Student: The target is a phage antirepressor KilAC domain-containing protein from Eubacteriales: MNQIASSKNSLLVREVAKVISKSNGIIIGEKRLYEKLRVWGLVFKNSTEPKQFAVEKGYLETVEGTRETSTGVFTYRTTRVTGKGQEYILKRLLKEEEEQLSMLS

The starting design is an antibody Fv, numbered sequentially along each chain: VH: EVQLLESGGGLVQPGGSLRLSCAASGLTSYIKAMTWVRQAPGKGLEWVSGIEGSNGNTYYADSVKGRFTISRDNSKNTLYLQMNSLRAEDTAVYYCAKVVEPLGSFYYWGQGTLVTVSS VL: DIQMTQSPSSLSASVGDRVTITCRSSQGTLYGLAWYQQKPEKAPQSLIYAAFVLKSGVPSRFSGSGSGTDFTLTISNLQPEDFATYYCQQERGNIFTFGGGTKVEIK

Structure prediction before any mutation:
């Protein structure tokens, strides 16, 4: 019973890209990681919004925030990557790299 | 297919020198770091030296600093290890290995060449 | 310097058993750990990279887990060809460190 909690280990997609780039020798920025997420069907095309599949699998979550301005209170939504999502992304990126090696042989 | 072939091992007296070669074949789309790993008889694996694929910087285990020099000849796709001031404890099978940087591992290994340092 | 502590140093098991080998690093890493298999008189072979990702062609009875400082290699349904020595390895700052190895003997 913990699917309503914002994962305390969740990261922004930008932060995931930095962690992967520092830890695993894959050089990938936020824009390219979002492109991967869209190709993989985890995020809507031309958007940062998670698809239902990604939320149900526990890979991505949306966190809502509010901001007060002189004209009113506005809500915004931020996509975050869970720990399970971080492992999924890393595994998938690494298998893609490995597949390229076998295609060269 | 990537293949690594070491050569240049043999018997040498303490204080002597030896140069190992590792001929690499096969194409890859990734910048590859190269490394030497050794294994003394009946012992475990010990990393010796590496050369970074992107910038060519070299790195050494403390046990070999100042005595061994790693280098690469890109025109021959060959890795070298120049070993000077050899000691009995340098006796080992020497493997070359390629690091595939995105994977972070010694993904490809050669079959090794034996270096024996004894009087 | 990174210290890698691998345990046990040796074990004996029967065909069909499940065995677990552990590797502890003095400095944490997210998934920067690899596992290798070395059969007698053969070169080492890459088995698992990024702590949990099997190299292509490695049987699914091998699995890796862990992050941070504690990592585990598990062999399910041990087979006669799994008789080998297993090593973990970590990289930090372009310096590589191997664990001491675990010899798996099959009876």
């Amino acid at each position: 019973m913990n699917q309503i909690a914002s994962s305390k280990n969740s990261l922004l997609v930008r932060e995931v890209a930095k962690v992967i780039s520092k830890s695993n020798g894959i050089i990938i920025g936020e824009k390219r990681l979002y492109e991967k997420l869209r190709v993989w069907g985890l995020v809507f095309k031309n958007s940062t919004e998670p698809k239902q599949f990604a939320v149900e699998k526990g890979y991505l979550e949306t966190v809502e925030g509010t901001r007060e301005t002189s004209t009113g209170v506005f809500t915004y939504r931020t996509t975050r990557v869970t720990g399970k999502g971080q492992e999924y992304i890393l595994k998938r990126l690494l298998k893609e790299e490995e597949e390229q090696l076998s295609m060269l042989s | 297919e990537v293949q690594l072939l070491e050569s240049g091992g043999g018997l040498v007296q303490p204080g002597g020198s030896l140069r190992l070669s590792c001929a690499a074949s096969g194409l890859t789309s990734y910048i590859k770091a190269m490394t030497w790993v050794r294994q003394a008889p009946g012992k475990g694996l010990e990393w010796v030296s590496g050369i970074e694929g992107s910038n060519g910087n070299t790195y050494y285990a403390d046990s070999v600093k100042g005595r061994f020099t790693i280098s690469r000849d890109n025109s021959k796709n060959t890795l070298y290890l120049q070993m000077n001031s050899l000691r009995a404890e340098d006796t080992a099978v020497y493997y070359c290995a390629k690091v595939v940087e995105p994977l972070g591992s010694f993904y490809y290994w050669g079959q090794g060449t034996l270096v024996t340092v004894s009087s | 310097d990174i210290q890698m502590t691998q345990s046990p140093s040796s074990l004996s098991a029967s065909v069909g058993d499940r065995v677990t080998i552990t590797c502890r690093s003095s400095q944490g890493t997210l998934y920067g750990l690899a596992w290798y298999q070395q059969k007698p008189e053969k070169a080492p072979q890459s088995l698992i990279y990024a702590a949990f990702v099997l190299k292509s062609g490695v049987p699914s009875r091998f699995s890796g887990s862990g992050s941070g400082t504690d990592f585990t290699l598990t062999i399910s349904n041990l087979q006669p060809e799994d008789f080998a020595t297993y090593y973990c390895q970590q990289e930090r700052g372009n310096i590589f460190t191997f664990g001491g190895g675990t010899k798996v003997e099959i009876k």

How does it sit?

Tutor: It lies along a helical stretch of the target. The light chain covers Glu87 through Glu98, while the heavy loops reach from Leu94 to Leu104. Target Glu98 takes hydrogen bonds from heavy Tyr107, light Tyr49 and light Ser56. All structures and outcomes here are computed, not measured. Each variant is compared with the parent, the best design so far.

Student: What happens with heavy Y30F and L103F plus light L30D?

Tutor: The variant scores far below the parent. Heavy Tyr30 lies against target Glu97 and Gln100, heavy Leu103 against Leu94 and Glu98, and light Leu30 grazes Val19 and Ser23. The variant has no reliable placement, so crowding by Phe103 or an unwelcome charge at Asp30 are only guesses.

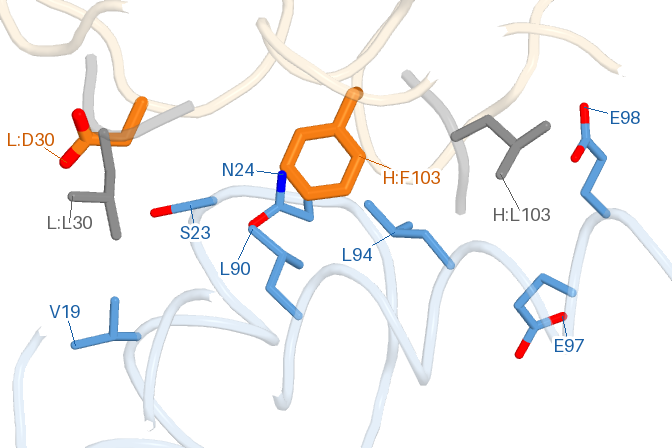
Heavy L103F and light L30D on the parent's pose near target Val19, Ser23, Leu94 and Glu98, with old side chains gray, new ones orange and target residues blue. Throughout, dashed lines are the polar contacts of just the one model drawn; the discussion ignores those that don't recur across predictions.

Student: And heavy Y107T?

Tutor: It is predicted to destabilize the complex greatly. This CDR-H3 tyrosine both rests against target Glu98 and hydrogen-bonds to it. Threonine keeps a hydroxyl but probably cannot reach.

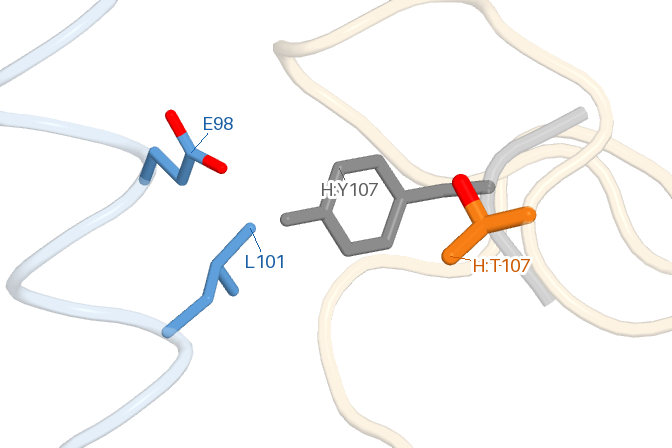
Heavy Y107T with target Glu98 and Leu101.

Student: How about heavy V100W with light V53W and L54N?

Tutor: These are expected to hurt badly. Heavy Val100 meets target Leu101, light Val53 meets Lys91 and Lys95, and light Leu54 bonds to Lys95 through its backbone. Tryptophans may not fit where valines sit, but no change is isolated.

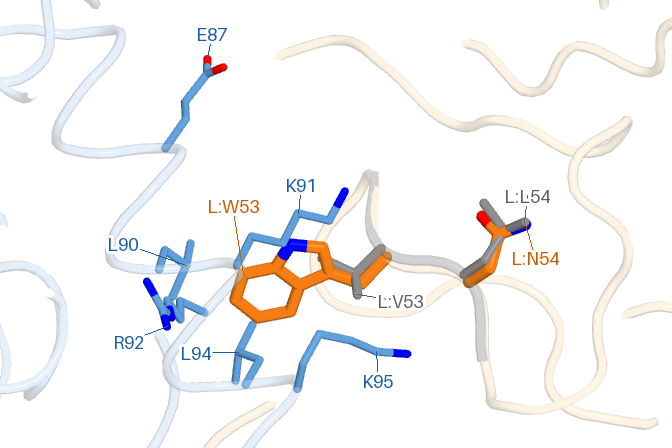
Light V53W and L54N on the parent's pose, near target Lys91 and Lys95.

Student: Heavy Y30F together with P102Y?

Tutor: The pair is computed to be strongly unfavorable. Both original residues touch target Glu97, and afterward the binder has no clear position. Either the lost hydroxyl or the new ring in CDR-H3 could be responsible.

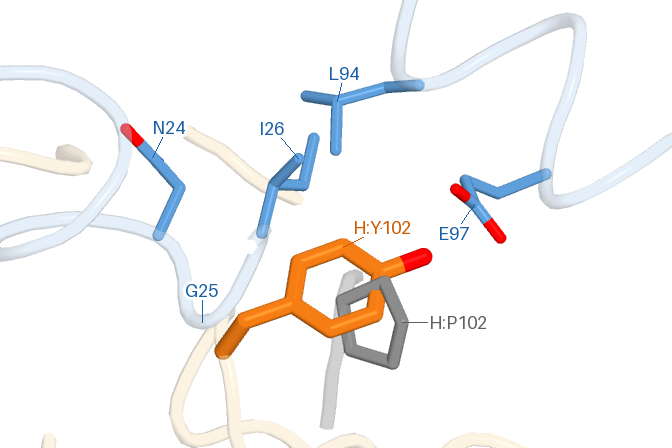
Heavy P102Y on the parent's pose, near target Ile26 and Glu97.

Student: What does heavy Y108Q do?

Tutor: It scores far below the parent. Tyr108 only brushes target Leu101, so the contacts don't explain this. Its ring might support CDR-H3.

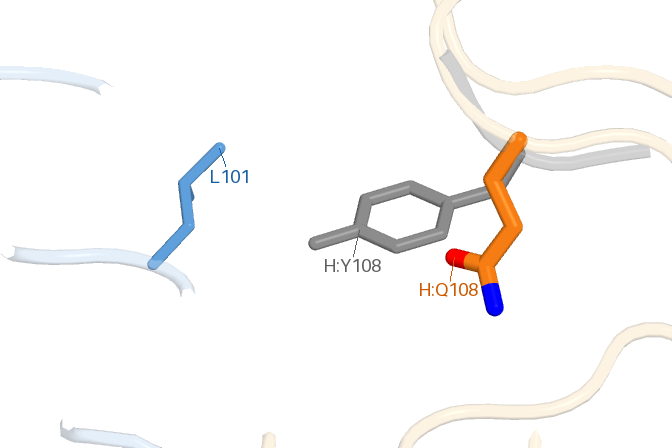
Heavy Y108Q on the parent's pose, beside target Leu101.

Student: Suppose we combine heavy Y30I and L103V with light Y31L.

Tutor: That is predicted to be highly destabilizing. Light Tyr31 covers target Glu87 and Leu90, heavy Tyr30 covers Glu97 and Gln100, and heavy Leu103 reaches Leu94. All the replacements are smaller, so lost packing is plausible.

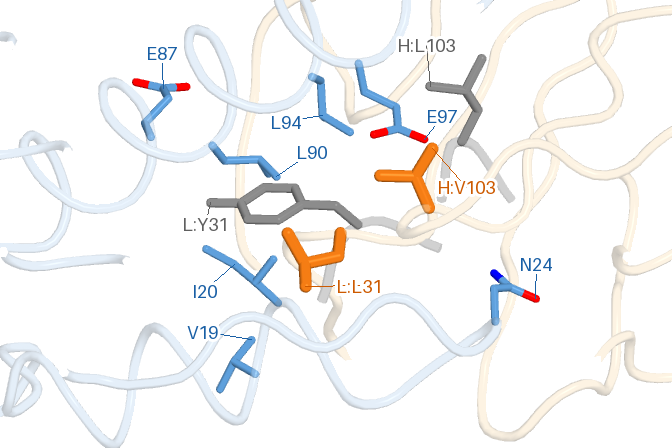
Light Y31L and heavy L103V near target Glu87, Leu90 and Leu94.

Student: And heavy S29F with light A51L?

Tutor: The combination is expected to hurt a great deal. Heavy Ser29 just skims target Leu104, and light Ala51 has no lasting target contact. Both changes add bulk, but the contacts offer little explanation.

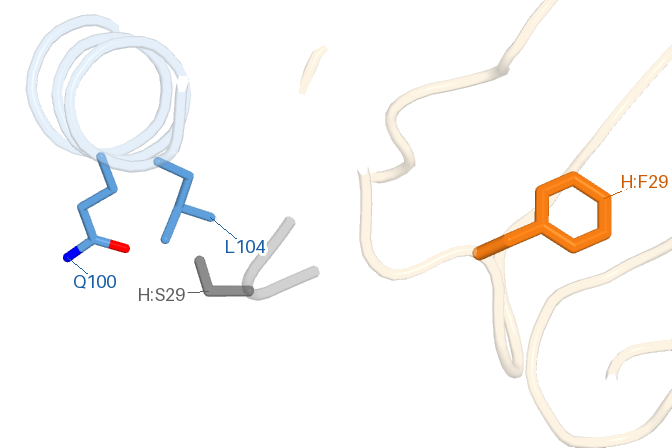
Heavy S29F on the parent's pose, near target Gln100 and Leu104.

Student: What about light F52A?

Tutor: It is computed to be very unfavorable. This CDR-L2 ring lies across target Glu87 and Leu90. Alanine presumably leaves that surface uncovered.

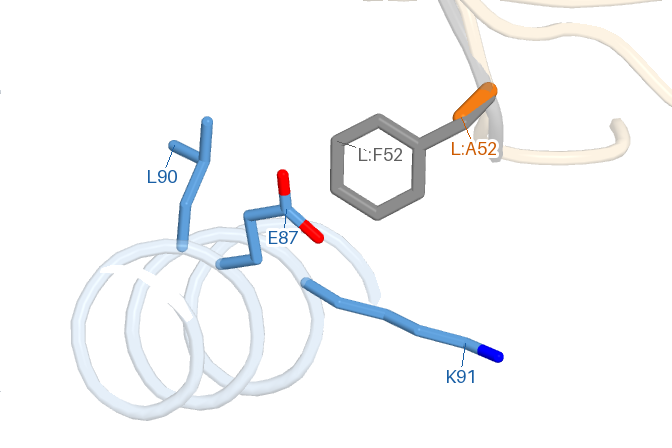
Light F52A on the parent's pose, by target Glu87, Leu90 and Lys91.

Student: Light S56E?

Tutor: That variant also scores far below the parent. Ser56 hydrogen-bonds to target Glu98 through both backbone and side chain. Glutamate loses the side-chain donor and probably repels Glu98.

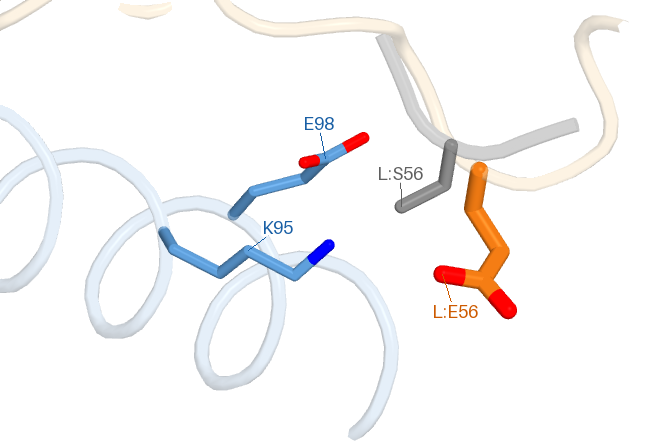
Light S56E with target Lys95 and Glu98.

Student: How do heavy L27A, T28I and V100L fare?

Tutor: They are predicted to destabilize the complex severely. Heavy Thr28 rests on target Leu104, which Leu27 grazes, and heavy Val100 rests on Leu101. The replacements are all nonpolar, so shape may be the problem, though no new pose is dependable enough to tell.

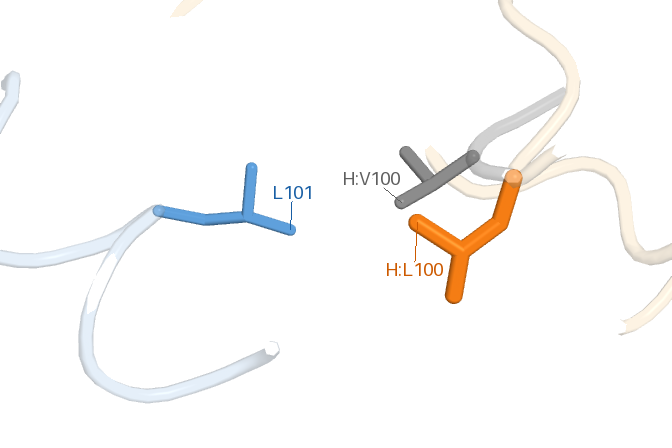
Heavy V100L on the parent's pose, beside target Leu101.

Student: What about heavy P102K with light S56N?

Tutor: This pair is expected to help, and the variant becomes the parent. Where proline only rested against target Glu97, heavy Lys102 adds a salt bridge to it and reaches the loop at Gly25 and Ile26. Light Asn56 keeps the backbone bond to Glu98 and lies against it, while its side chain now bonds to Lys95. Both look chemically suitable, but the credit cannot be divided.

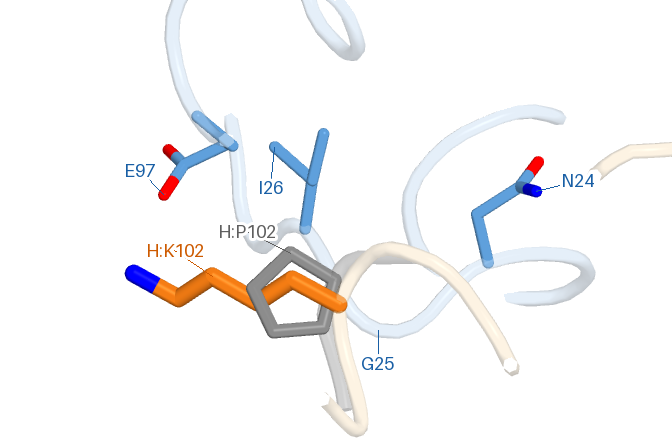
Heavy P102K with target Gly25, Ile26 and Glu97.

Student: From there, heavy Y108Q with light Y49F and F52S?

Tutor: The result scores far below the new parent. Light Tyr49, a framework residue, contacts target Leu94 and bonds to Glu98 through a hydroxyl that phenylalanine lacks. Serine removes the ring over Glu87, Leu90 and Lys91. Since Y108Q alone is already costly in the starting design, neither light change can be judged separately.

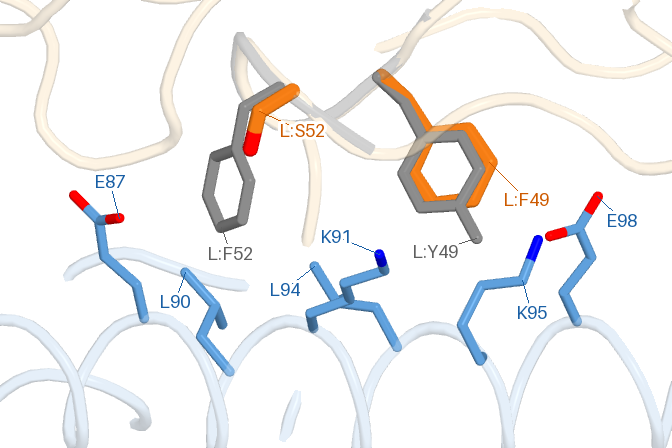
Light Y49F and F52S on the parent's pose, near target Leu90, Leu94 and Glu98.

Student: And light Y49W with N56L?

Tutor: They are computed to be heavily unfavorable. Tryptophan replaces the hydroxyl that bonds to target Glu98 with a bulkier ring, and leucine's side chain cannot bond to Lys95. Either loss could matter.

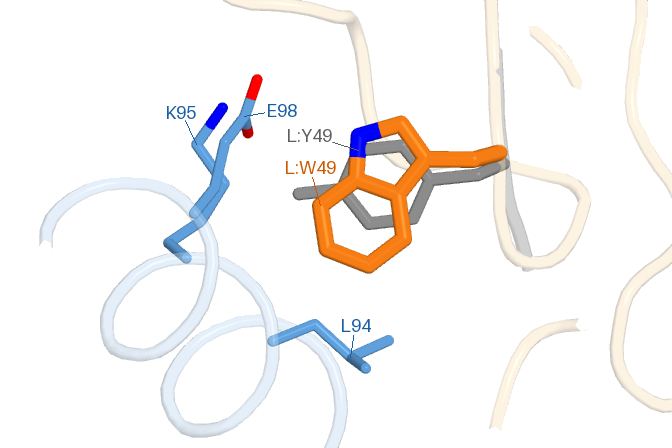
Light Y49W on the parent's pose, near target Leu94, Lys95 and Glu98.

Student: Light K55N with N56Y?

Tutor: Expect these to hurt considerably. Light Lys55 only skirts target Lys95 and Glu98, whereas Asn56 bonds to both. Tyrosine may be too large there, or the lost positive charge may matter near Glu98.

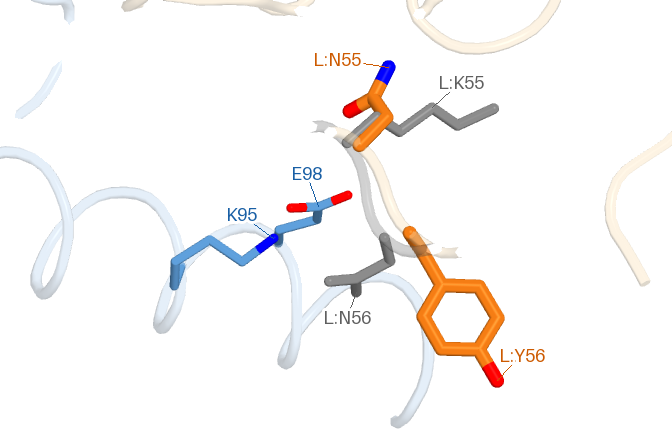
Light N56Y and K55N on the parent's pose, by target Lys95 and Glu98.

Student: What of heavy T28F and Y107Q with light Y31R?

Tutor: The set is predicted to destabilize the complex sharply. It enlarges heavy Thr28 beside target Leu104 and removes the rings of heavy Tyr107, on Glu98 and Leu101, and light Tyr31, on Leu90 and bonded to Glu87. Losing Tyr107 could suffice, judging from Y107T.

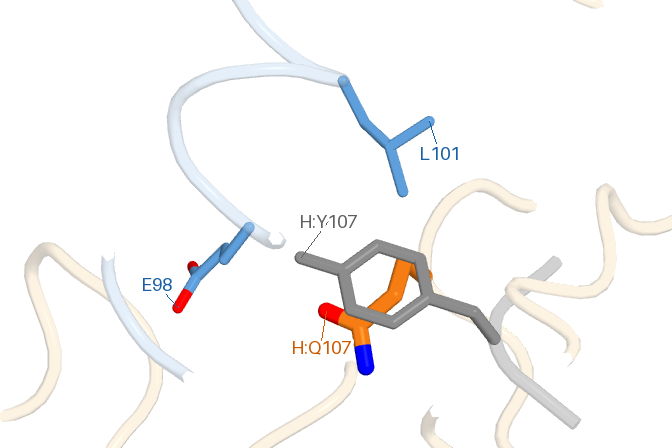
Heavy Y107Q with target Glu98 and Leu101.

Student: And heavy G104R?

Tutor: It scores above the parent and is carried forward. Glycine makes no persistent target contact, while arginine hydrogen-bonds to the backbone of target Ser23. The backbone of heavy Lys102 also gains a bond to Asn24. A long donor side chain seems to help secure CDR-H3 against this part of the target.

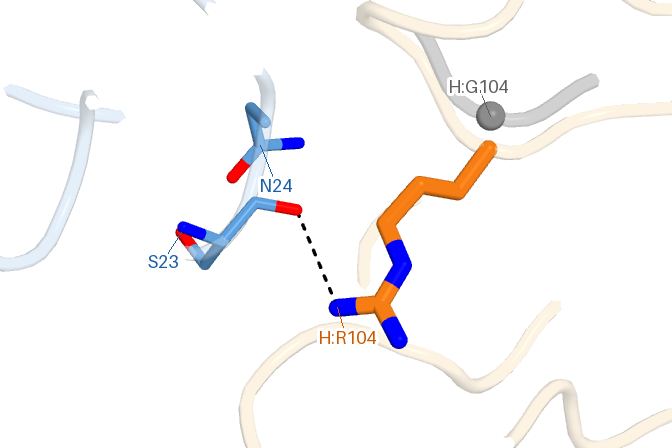
Heavy G104R with target Ser23 and Asn24.

Student: What does heavy S29F do alone?

Tutor: It scores about level with the parent and is not kept. Serine has no regular target contact here, and phenylalanine merely brushes Leu104. This points toward light A51L as the earlier pair's problem, although the parent has since changed.

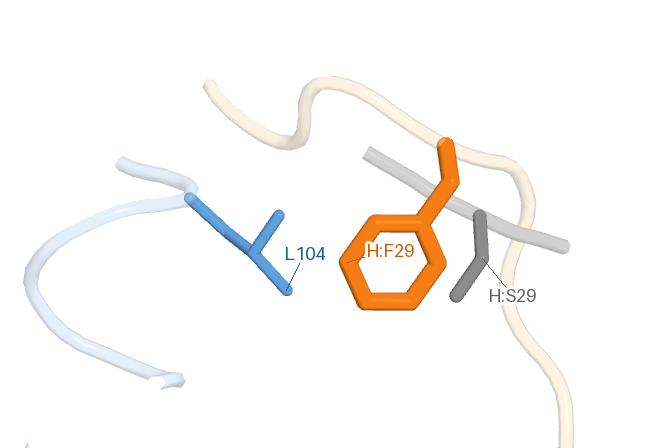
Heavy S29F beside target Leu104.

Student: How about heavy S105T with light L30W and Y31H?

Tutor: These are predicted to stabilize the complex, and they are kept. Light Leu30 only grazes target Val19 and Ser23, but Trp30 settles against both, along with Ile20 and Leu90. Light His31 keeps tyrosine's contact with Leu90 and also meets Glu87, and light Phe52 regains contact with Lys91. Heavy position 105 stays clear of the target. Tryptophan covering a largely nonpolar patch is an attractive explanation, but it is not isolated.

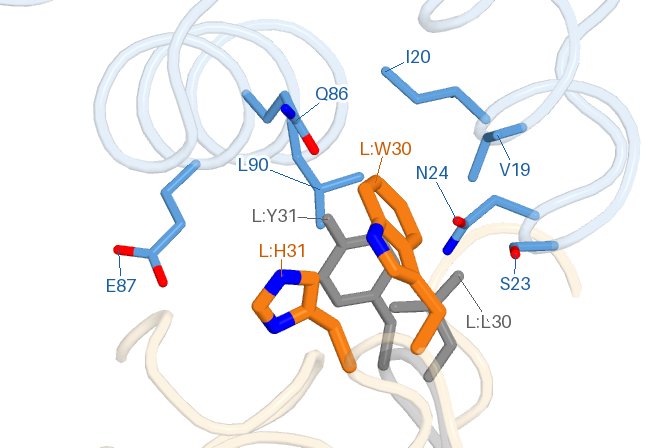
Light L30W and Y31H near target Val19, Ile20, Ser23, Glu87 and Leu90.

Student: Which design is best overall?

Tutor: The one carrying heavy P102K, G104R and S105T with light L30W, Y31H and S56N. It scores far above the start, with a confidently predicted interface: VH: EVQLLESGGGLVQPGGSLRLSCAASGLTSYIKAMTWVRQAPGKGLEWVSGIEGSNGNTYYADSVKGRFTISRDNSKNTLYLQMNSLRAEDTAVYYCAKVVEKLRTFYYWGQGTLVTVSS VL: DIQMTQSPSSLSASVGDRVTITCRSSQGTWHGLAWYQQKPEKAPQSLIYAAFVLKNGVPSRFSGSGSGTDFTLTISNLQPEDFATYYCQQERGNIFTFGGGTKVEIK

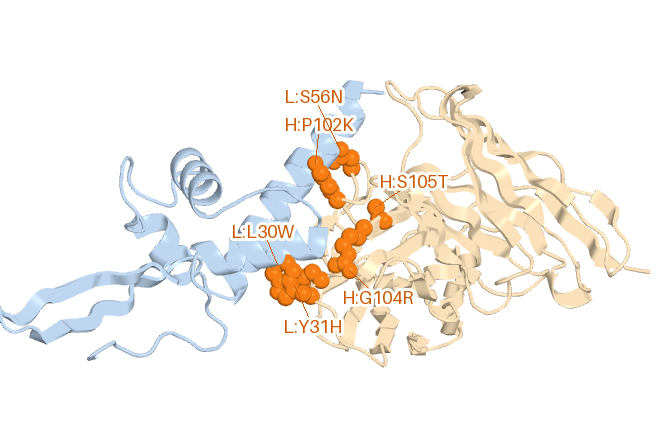
The final complex, with the target pale blue, the binder pale orange and side chains that differ from the start as orange spheres.

Student: So what does this target want from a binder?

Tutor: The predictions favor nonpolar cover along its helical face, with polar partners for the charged residues. Single changes argue for aromatic rings at light 52, over target Leu90, and at heavy 107 and 108. Target Glu98 is served by tyrosine hydroxyls at heavy 107 and light 49, and by the backbone at light 56, where a small, neutral polar residue suits. The best design also retains heavy Thr28, Val100 and Leu103 and light Val53 against target Leu104, Leu101, Leu94 and Lys91, respectively.

The predicted gains come with reaching target Val19 through Ile26. Arginine at heavy 104 has the most direct support. Lysine at heavy 102, paired with target Glu97, and tryptophan at light 30, beside His31, are favored as parts of combinations.

The predictions argue against an acid at light 56 and against stripping the rings from light 52 or heavy 107 and 108. Extra bulk at heavy 100 and light 51, 53 or 56 also looks risky, though that evidence comes only from combined changes.